The target is an acyl-CoA thioesterase from Rhodobacterales.

Target sequence: MTIYKLHLQVLCHHCDATGIVHFPRYSEMAMHVVESWFDEALDWSFARMIGGESASVPVVRCDAEYPRASRLGDHLVWRLSVQRIGRSAIDLDLAATCGGEARVKMALTLVLSDLDVIRPRHWPEGVRARMADYLSGAFQG

Starting minibinder: DEPWFKARLYSGGYDNSSFFGNMEKVFKIYREIVGDDFYVTEKQQKELDKKIEKLNKKNKKIYEKLVKS

Computed backbone of the complex, before any changes:
């Protein structure tokens, strides 16, 4: 089982006026991790998917938990693993820690779809095979 | 002991802007019920869940159709 890791620093635009992360911004960081994972691990960047194949992977479900606040300048370690791979959908587990302390846990469902027409597509076989390298039984913090 | 805030959100759109926008709506609901506090009581969490479910009403049906295929 492989876990995808990405280090992201909390920046000013993630925060409210007091320097505390505005919790919807964790969703933007999470999508940064997902995009990076598609490019680096799956060999299928969003640029190629959208621009070259007229497809996208919208998020259709998000379960989120926010155990502790993060502050401007915090270094977050994001971890991504795959819970389940369907024909056109994927369930991802994401979590971010700072100094080992949990800051956010997210479960996302993405669906591969036509860009301009709401129509699910099946994962390309090579992409699906590379996704499987990240399968886990459950995310463990 | 860790206080938990949790939310289940369904996005109905096929682009990331509807996901981010809907999460901002969840934040507005959070501020109405909890204010600036980071500790969420069991009663507040139930109230949050109720309002978030209203937000999710249409999109949950879309989600169920998509994952079935």
């Amino acid at each position: 089982m492989t876990i995808y890791k990405l280090h992201l620093q909390v920046l000013c635009h993630h925060c409210d006026a007091t320097g505390i992360v505005h919790f919807p911004r964790y969703s933007e960081m999470a999508m940064h991790v997902v995009e990076s994972w598609f490019d680096e691990a799956l060999d299928w960047s969003f640029a190629r998917m959208i621009g070259g194949e007229s497809a996208s992977v919208p998020v259709v479900r998000c379960d989120a938990e926010y155990p502790r606040a993060s502050r401007l300048g915090d270094h977050l370690v994001w971890r991504l693993s795959v819970q389940r791979i369907g024909r056109s959908a994927i369930d991802l587990d994401l979590a971010a820690t700072c100094g080992g302390e949990a800051r956010v846990k997210m479960a996302l469902t993405l669906v591969l779809s036509d860009l301009d027409v709401i129509r699910p597509r099946h994962w390309p076989e090579g992409v699906r095979a590379r996704m499987a390298d990240y399968l886990s039984g459950a995310f463990q913090g | 002991d860790e206080p938990w805030f949790k939310a289940r959100l369904y996005s109905g759109g096929y682009d990331n802007s509807s996901f981010f926008g809907n999460m901002e709506k969840v934040f507005k609901i959070y501020r109405e019920i909890v204010g600036d506090d980071f500790y969420v009581t069991e009663k507040q969490q139930k109230e949050l869940d109720k309002k978030i479910e209203k937000l999710n009403k249409k999109n949950k049906k879309i989600y169920e159709k998509l994952v079935k295929s």

All structures and effects on binding described here are computed estimates that have not been tested by experiment.

## Design 1: Phe5 to His

The binder's Phe5 rests against target Phe23 and Tyr66, sharing a backbone hydrogen bond with the latter. Changing it to His is predicted to diminish binding sharply. The binder no longer settles into a reliable position, probably because a smaller, polar ring suits these aromatic neighbors poorly. The starting design remains the running best.

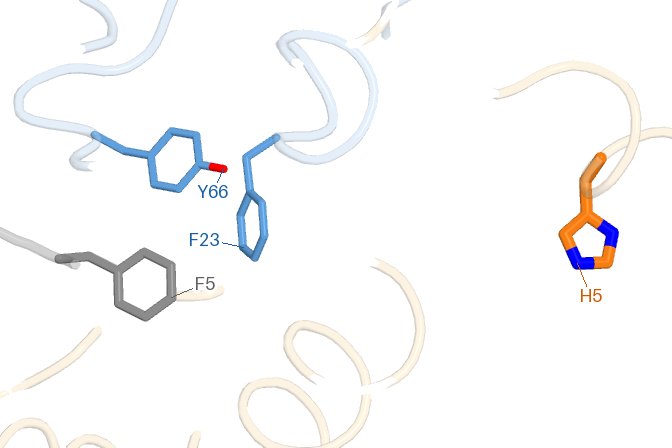
Phe5 to His, overlaid on the earlier pose beside target Phe23 and Tyr66, with the old side chain gray, the new one orange and target residues blue. Throughout, dashed lines are the polar contacts of just the one model drawn; the text goes by what most predictions agree on, which may be fewer bonds.

## Design 2: Ser69 to Pro

Ser69, the binder's last residue, only grazes target Pro120. Proline here is predicted to be tolerated, without benefit, and is not kept. It makes no lasting contact, suggesting that this terminus contributes little.

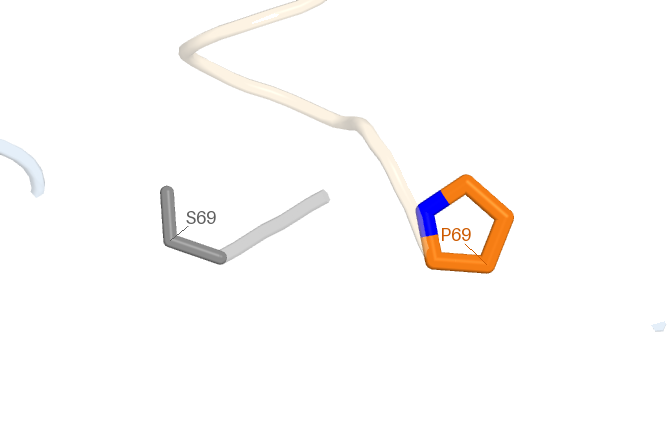
Ser69 to Pro, with the old binder overlaid on the new pose and no target residue close enough to show.

## Design 3: Leu9 to Asp, Phe27 to Tyr

Binder Leu9 forms a backbone hydrogen bond with target Cys62, while binder Phe27 lies against target His22, Phe23 and Pro24. Substituting Asp and Tyr is expected to hurt, so neither is retained.

Both positions preserve their contacts. Elsewhere, binder Lys6 gains a salt bridge to target Glu65, and binder Tyr14 loses its hydrogen bond to target Ser56. Partly burying a charge or a hydroxyl could be costly, but the two effects cannot be separated.

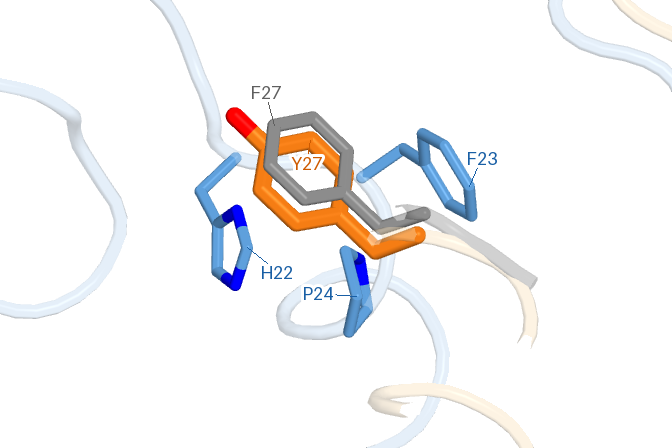
Phe27 to Tyr, with target His22, Phe23 and Pro24.

## Design 4: Trp4 to Pro, Tyr14 to Pro

Two binder loop residues become proline: Trp4, which touches target Pro67, and Tyr14, which touches target Ile118 and hydrogen-bonds through its backbone to target Ser56. The pair is predicted to boost binding and becomes the running best.

Pro4 still meets Pro67, and Pro14 keeps the Ser56 bond while nestling against target Asp116 and Val117. Binder Asn16 gains a hydrogen bond to the backbone of target Val59, and binder Phe38 reaches target Tyr66. Proline restricts backbone motion and may hold these loops in a suitable shape, though neither substitution can be credited alone.

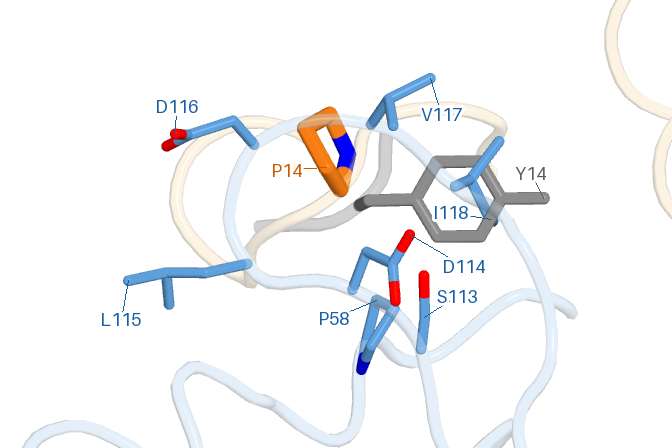
Tyr14 to Pro, near target Pro58, Asp116, Val117 and Ile118.

## Design 5: Met23 to His

Met23, in the binder's first helix, contacts target Phe23 and Pro24. His is predicted to be severely damaging and is dropped. No dependable binding arrangement emerges, perhaps because a rigid, polar ring cannot mold to this nonpolar surface as methionine does.

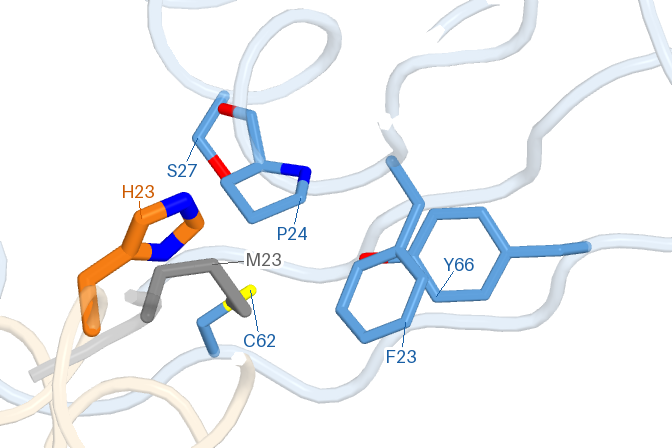
Met23 to His, overlaid on the earlier pose near target Phe23, Pro24 and Ser27.

## Design 6: Phe5 to Tyr

This substitution adds one hydroxyl to binder Phe5, the ring beside target Phe23 and Tyr66. It is expected to hurt greatly, and Phe stays. The binder's placement becomes uncertain, as it did with His, which suggests that this site disfavors polar groups even on an aromatic ring.

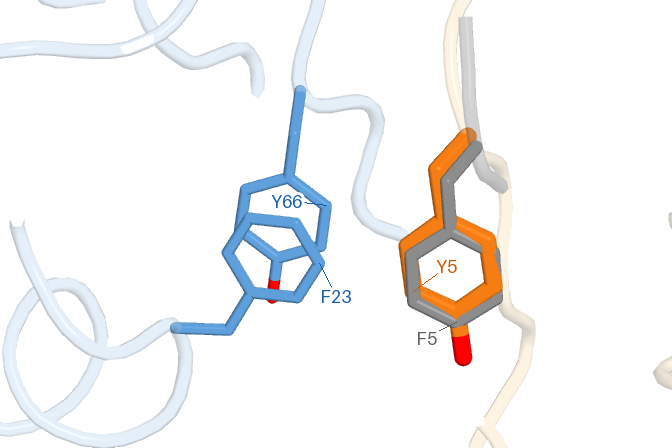
Phe5 to Tyr, with target Phe23 and Tyr66.

## Design 7: Phe20 to Asn

Binder Phe20 covers Ser27, Glu28 and Met31 on a target helix. Asn is predicted to destabilize the complex markedly and is set aside. The model finds no convincing fit, likely because a short amide cannot replace the ring's broad contact surface.

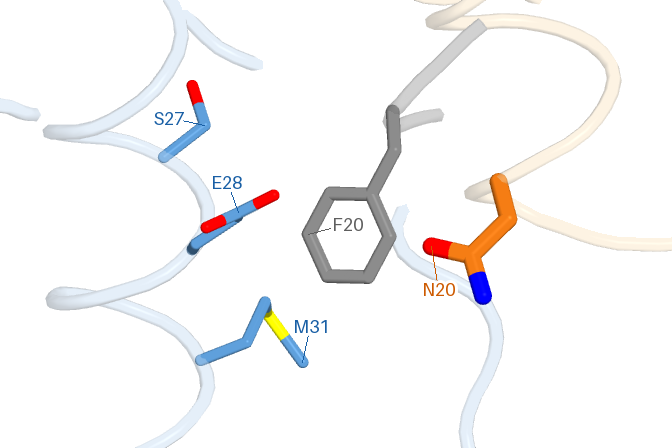
Phe20 to Asn, with target Ser27, Glu28 and Met31.

## Design 8: Pro14 to Met

Binder Pro14 sits against target Asp116 and Val117, with a backbone hydrogen bond to target Ser56. Met is predicted to diminish binding, so proline remains.

Met14 touches target Val117 and Ile118 but lacks the Ser56 bond. Binder Asn16 also gives up its bond to target Val59 and contacts target Met31. Loop shape may matter more here than side-chain reach.

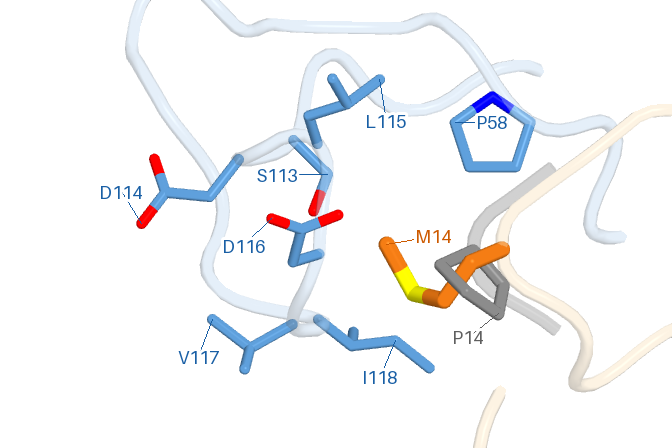
Pro14 to Met, near target Asp116, Val117 and Ile118.

## Design 9: Phe5 to Tyr, Ala7 to Gly

Tyr again replaces binder Phe5, the neighbor of target Phe23 and Tyr66, while Gly replaces binder Ala7, whose backbone pairs with target Ala64. The combination is predicted to be highly damaging and is discarded. The binder has no well-defined placement. Glycine may loosen the strand, but Tyr5 alone already had this effect.

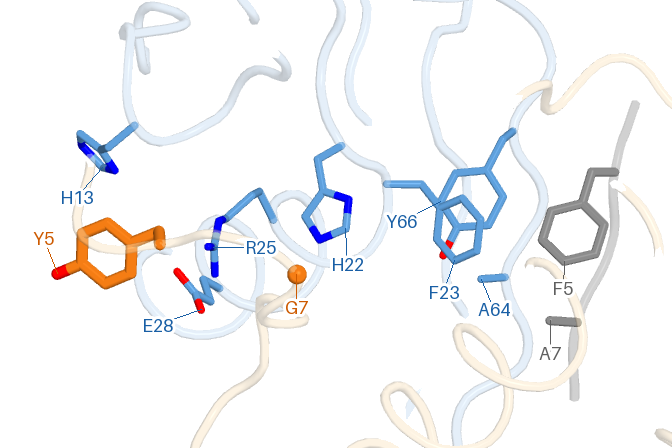
Phe5 to Tyr and Ala7 to Gly, overlaid on the earlier pose near target Phe23, Ala64 and Tyr66.

## Design 10: Asn16 to Val, Phe19 to Trp

In the binder's first helix, Asn16 hydrogen-bonds to the backbone of target Val59, and Phe19 fits among target Ser27, Met31, Val59 and Cys62. Introducing Val and Trp is expected to hurt badly, and neither carries forward.

The modeled docking becomes unreliable. Valine's side chain cannot hydrogen-bond, and tryptophan may crowd the site; either could be responsible.

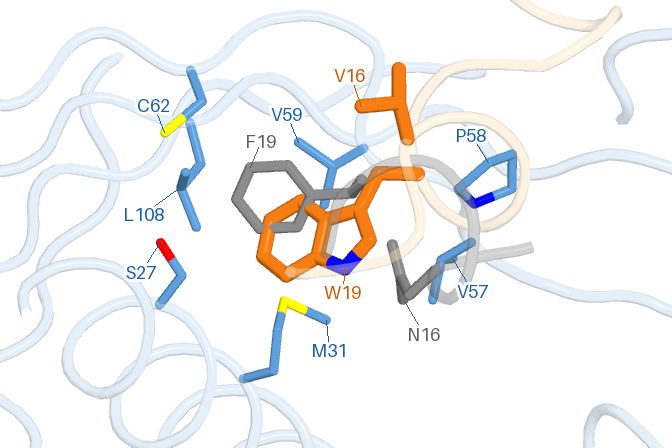
Asn16 to Val and Phe19 to Trp, near target Ser27, Met31, Val59 and Cys62.

## Design 11: Tyr39 to Trp

Tyr39, in a binder loop, lightly brushes target Pro67 and Arg68. Trp is predicted to diminish binding substantially, so Tyr stays. The new ring makes the same faint contacts, which leaves the loss unexplained.

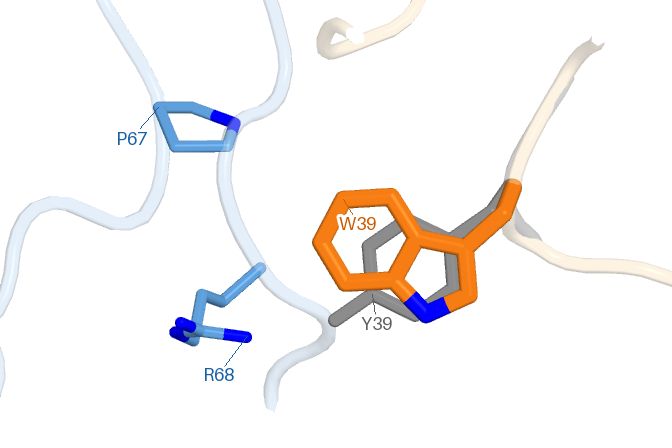
Tyr39 to Trp, with target Pro67 and Arg68.

## Design 12: Ala7 to Leu

Binder Ala7 meets the target through a backbone hydrogen bond with Ala64. Leu is predicted to stabilize the complex, making this the running best.

The backbone bond persists, but the contacts do not explain the gain. Binder Lys6 and Phe19 lose touch with target Glu65 and Met31, respectively, and binder Glu24 loses its hydrogen bond to target His22 while nearing the like-charged target Glu28. Leucine may simply support the strand better than alanine.

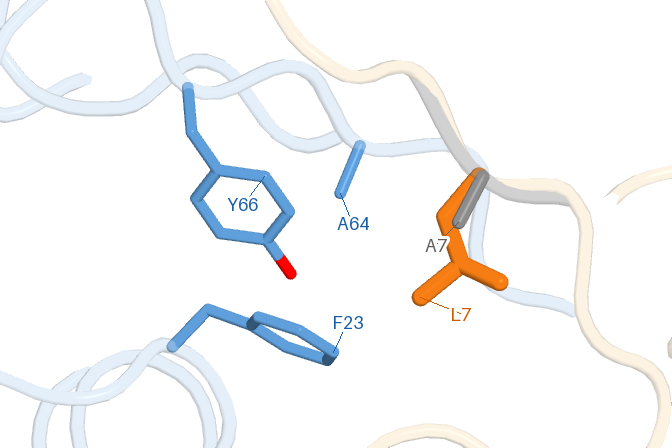
Ala7 to Leu, with target Phe23, Ala64 and Tyr66.

## Design 13: Pro3 to Ile

Pro3, near the binder's N-terminus, has no consistent contact with the target. Ile is predicted to be advantageous and joins the running best.

Ile3 makes no steady contact either. However, binder Lys6 regains target Glu65, and binder Asn16 and Tyr39 form hydrogen bonds to the backbones of target Val57 and Pro67, respectively. The benefit is probably indirect, perhaps from an adjustment in how the binder sits.

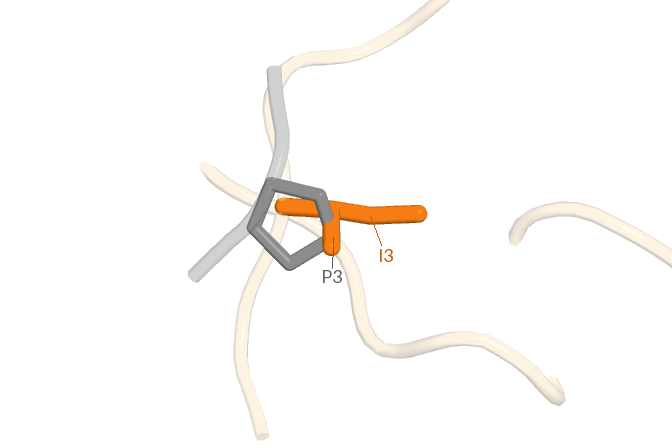
Pro3 to Ile, with no target residue close enough to show.

## Design 14: Leu9 to Ala, Arg31 to Leu

Binder Leu9, backbone-paired with target Cys62, becomes Ala, and binder Arg31, which has no regular target partner, becomes Leu. Together they are predicted to destabilize the complex severely and are not adopted.

The Cys62 bond survives, and Leu31 stays clear of the target. Binder Phe19 regains target Met31, but binder Asn16 loses target Val57 and Pro58, and binder Met23 loses target Ser27. Either substitution might disturb the binder's own packing.

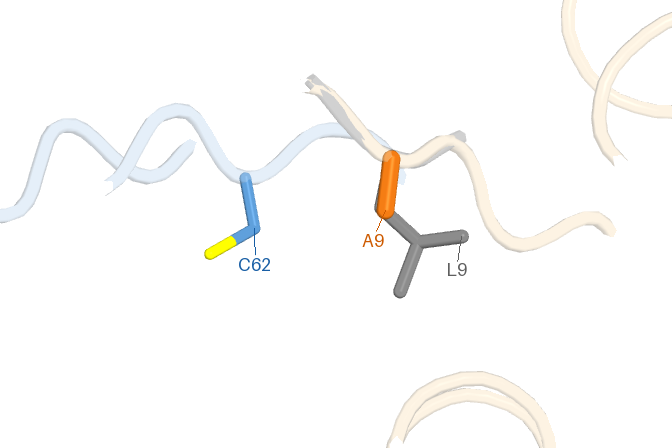
Leu9 to Ala, with target Cys62.

## Design 15: Leu7 to Phe

Binder Leu7 holds the backbone hydrogen bond to target Ala64. Phe is expected neither to help nor to hurt appreciably, and Leu is retained.

The ring keeps that bond and adds contacts with target Phe23, Ala64 and Tyr66, while binder Arg8 reaches target Arg61. Binder Asn16, however, loses target Val57 and Pro58, so gains and losses may cancel.

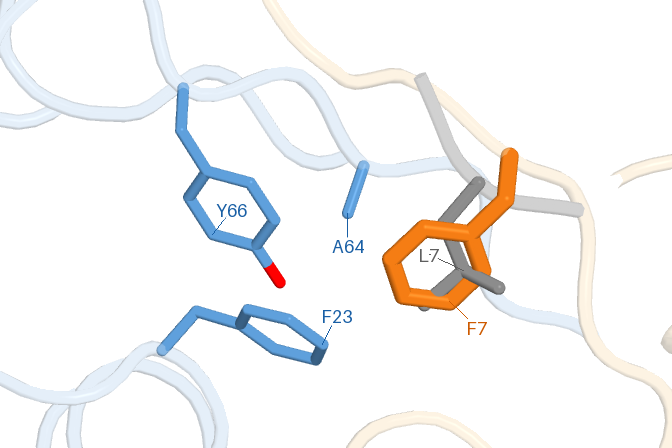
Leu7 to Phe, with target Phe23, Ala64 and Tyr66.

## Design 16: Phe20 to Tyr

Binder Phe20, lying over target Ser27, Glu28 and Met31, gains a hydroxyl. The substitution is predicted to be tolerated but leaves the running best unchanged.

Tyr20 touches the same residues, although binder Asn16 loses its bond to target Val57 and binder Met23 parts from target Ser27. Comparison with Asn suggests that the large ring is what matters, and that this partly polar patch can accept a hydroxyl.

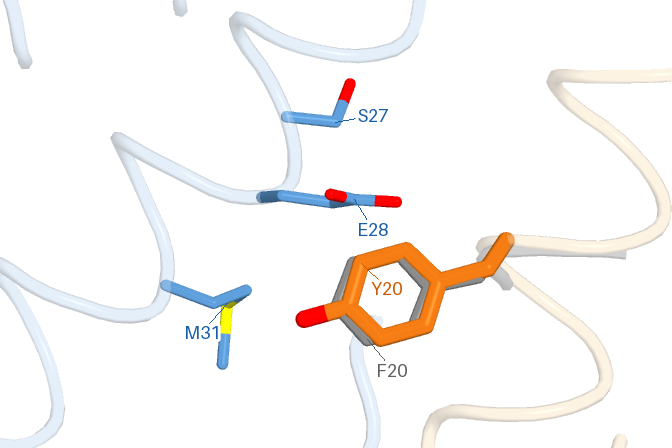
Phe20 to Tyr, with target Ser27, Glu28 and Met31.

## Design 17: Leu9 to Phe, Phe19 to Leu

Two binder residues swap identities: Leu9, backbone-bonded to target Cys62, and Phe19, which contacts target Ser27, Val59 and Cys62. Binding is predicted to diminish greatly, so the swap is abandoned.

Phe9 keeps the bond and leans on Cys62, while Leu19 touches only target Met31 and Val59. Binder Pro14 loses target Asp116 and Val117, and binder Asn16 loses its bond to target Val57. Moving the bulk may unseat this loop and helix, though neither substitution is tested alone.

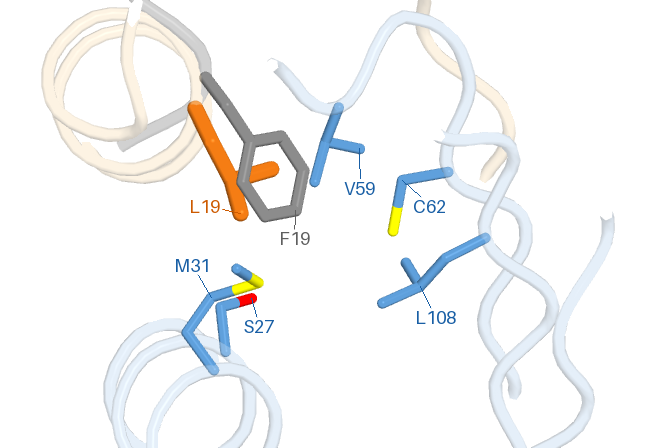
Phe19 to Leu, near target Ser27, Met31, Val59 and Cys62.

## Design 18: Arg8 to Thr

Arg8, on the binder's strand, forms a salt bridge with target Asp63. Thr is predicted to leave binding about the same and is not carried forward.

Thr8 hydrogen-bonds to Asp63, and binder Tyr10 gains a hydrogen bond to target Arg61. These bonds, along with threonine's preference for strands, may make up for the salt bridge.

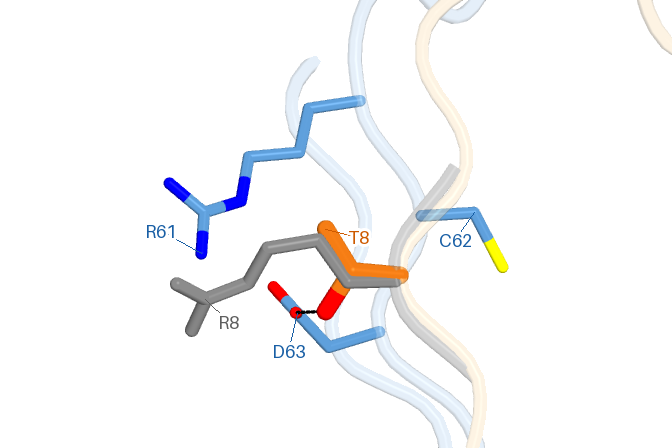
Arg8 to Thr, with target Arg61, Cys62 and Asp63.

## Design 19: Tyr10 to Ala, Glu24 to Leu

Binder Tyr10 lies along target Arg61, while binder Glu24 forms a salt bridge with target Arg25 and sits near the like-charged target Glu28. Substituting Ala and Leu is expected to hurt severely, and both are rejected.

No trustworthy complex is modeled. Losing the partners of two target arginines probably outweighs any relief of repulsion, but the individual costs are unknown.

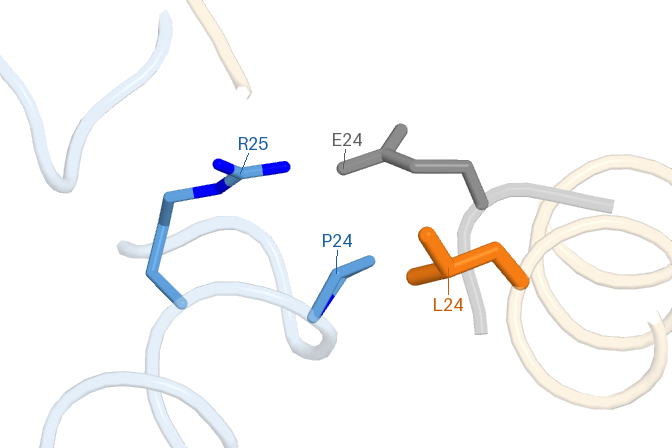
Glu24 to Leu, overlaid on the earlier pose beside target Pro24 and Arg25.

## What this target wants

The overall best is design 13, which carries Pro3 to Ile, Trp4 to Pro, Ala7 to Leu and Tyr14 to Pro. It is predicted to bind far better than the starting design.

Final minibinder: DEIPFKLRLYSGGPDNSSFFGNMEKVFKIYREIVGDDFYVTEKQQKELDKKIEKLNKKNKKIYEKLVKS

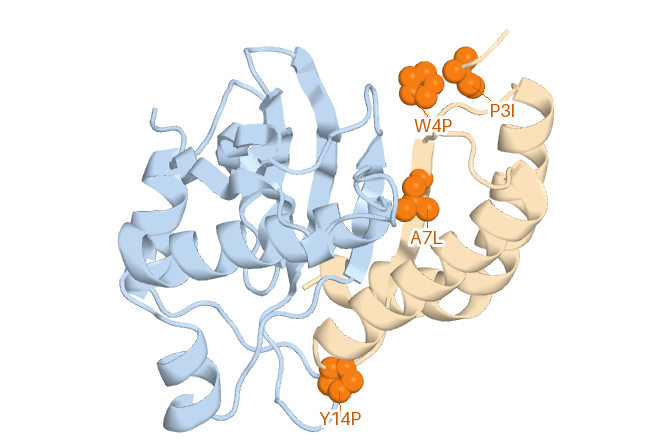
The final complex, with the target pale blue, the binder pale orange and side chains that differ from the start as orange spheres.

The predictions favor a binder that pairs its backbone, at positions 5, 7, 9 and 11, with target Tyr66, Ala64, Cys62 and Val60. Along this stretch they prefer Phe at 5, Leu or Phe at 7, and a polar partner for target Asp63 at 8, either Arg or Thr. Nearby loops do best with Ile at 3 and Pro at 14, the latter introduced together with Pro4.

The binder's first helix supplies a largely nonpolar face. Position 20 favors Phe or Tyr over target Ser27, Glu28 and Met31, while Met23, Val26, Phe27 and Tyr30 gather around target Phe23. Binder Asn16 hydrogen-bonds to the target backbone, and Phe38, Tyr63 and Leu66, never varied, extend the interface.

The predictions argue against His or Tyr at binder position 5, Met at 14, Asn at 20, His at 23 and Trp at 39. Binder Leu9, Tyr10, Asn16, Phe19, Glu24, Phe27 and Arg31 also seem best preserved, although the evidence for each comes only from paired substitutions.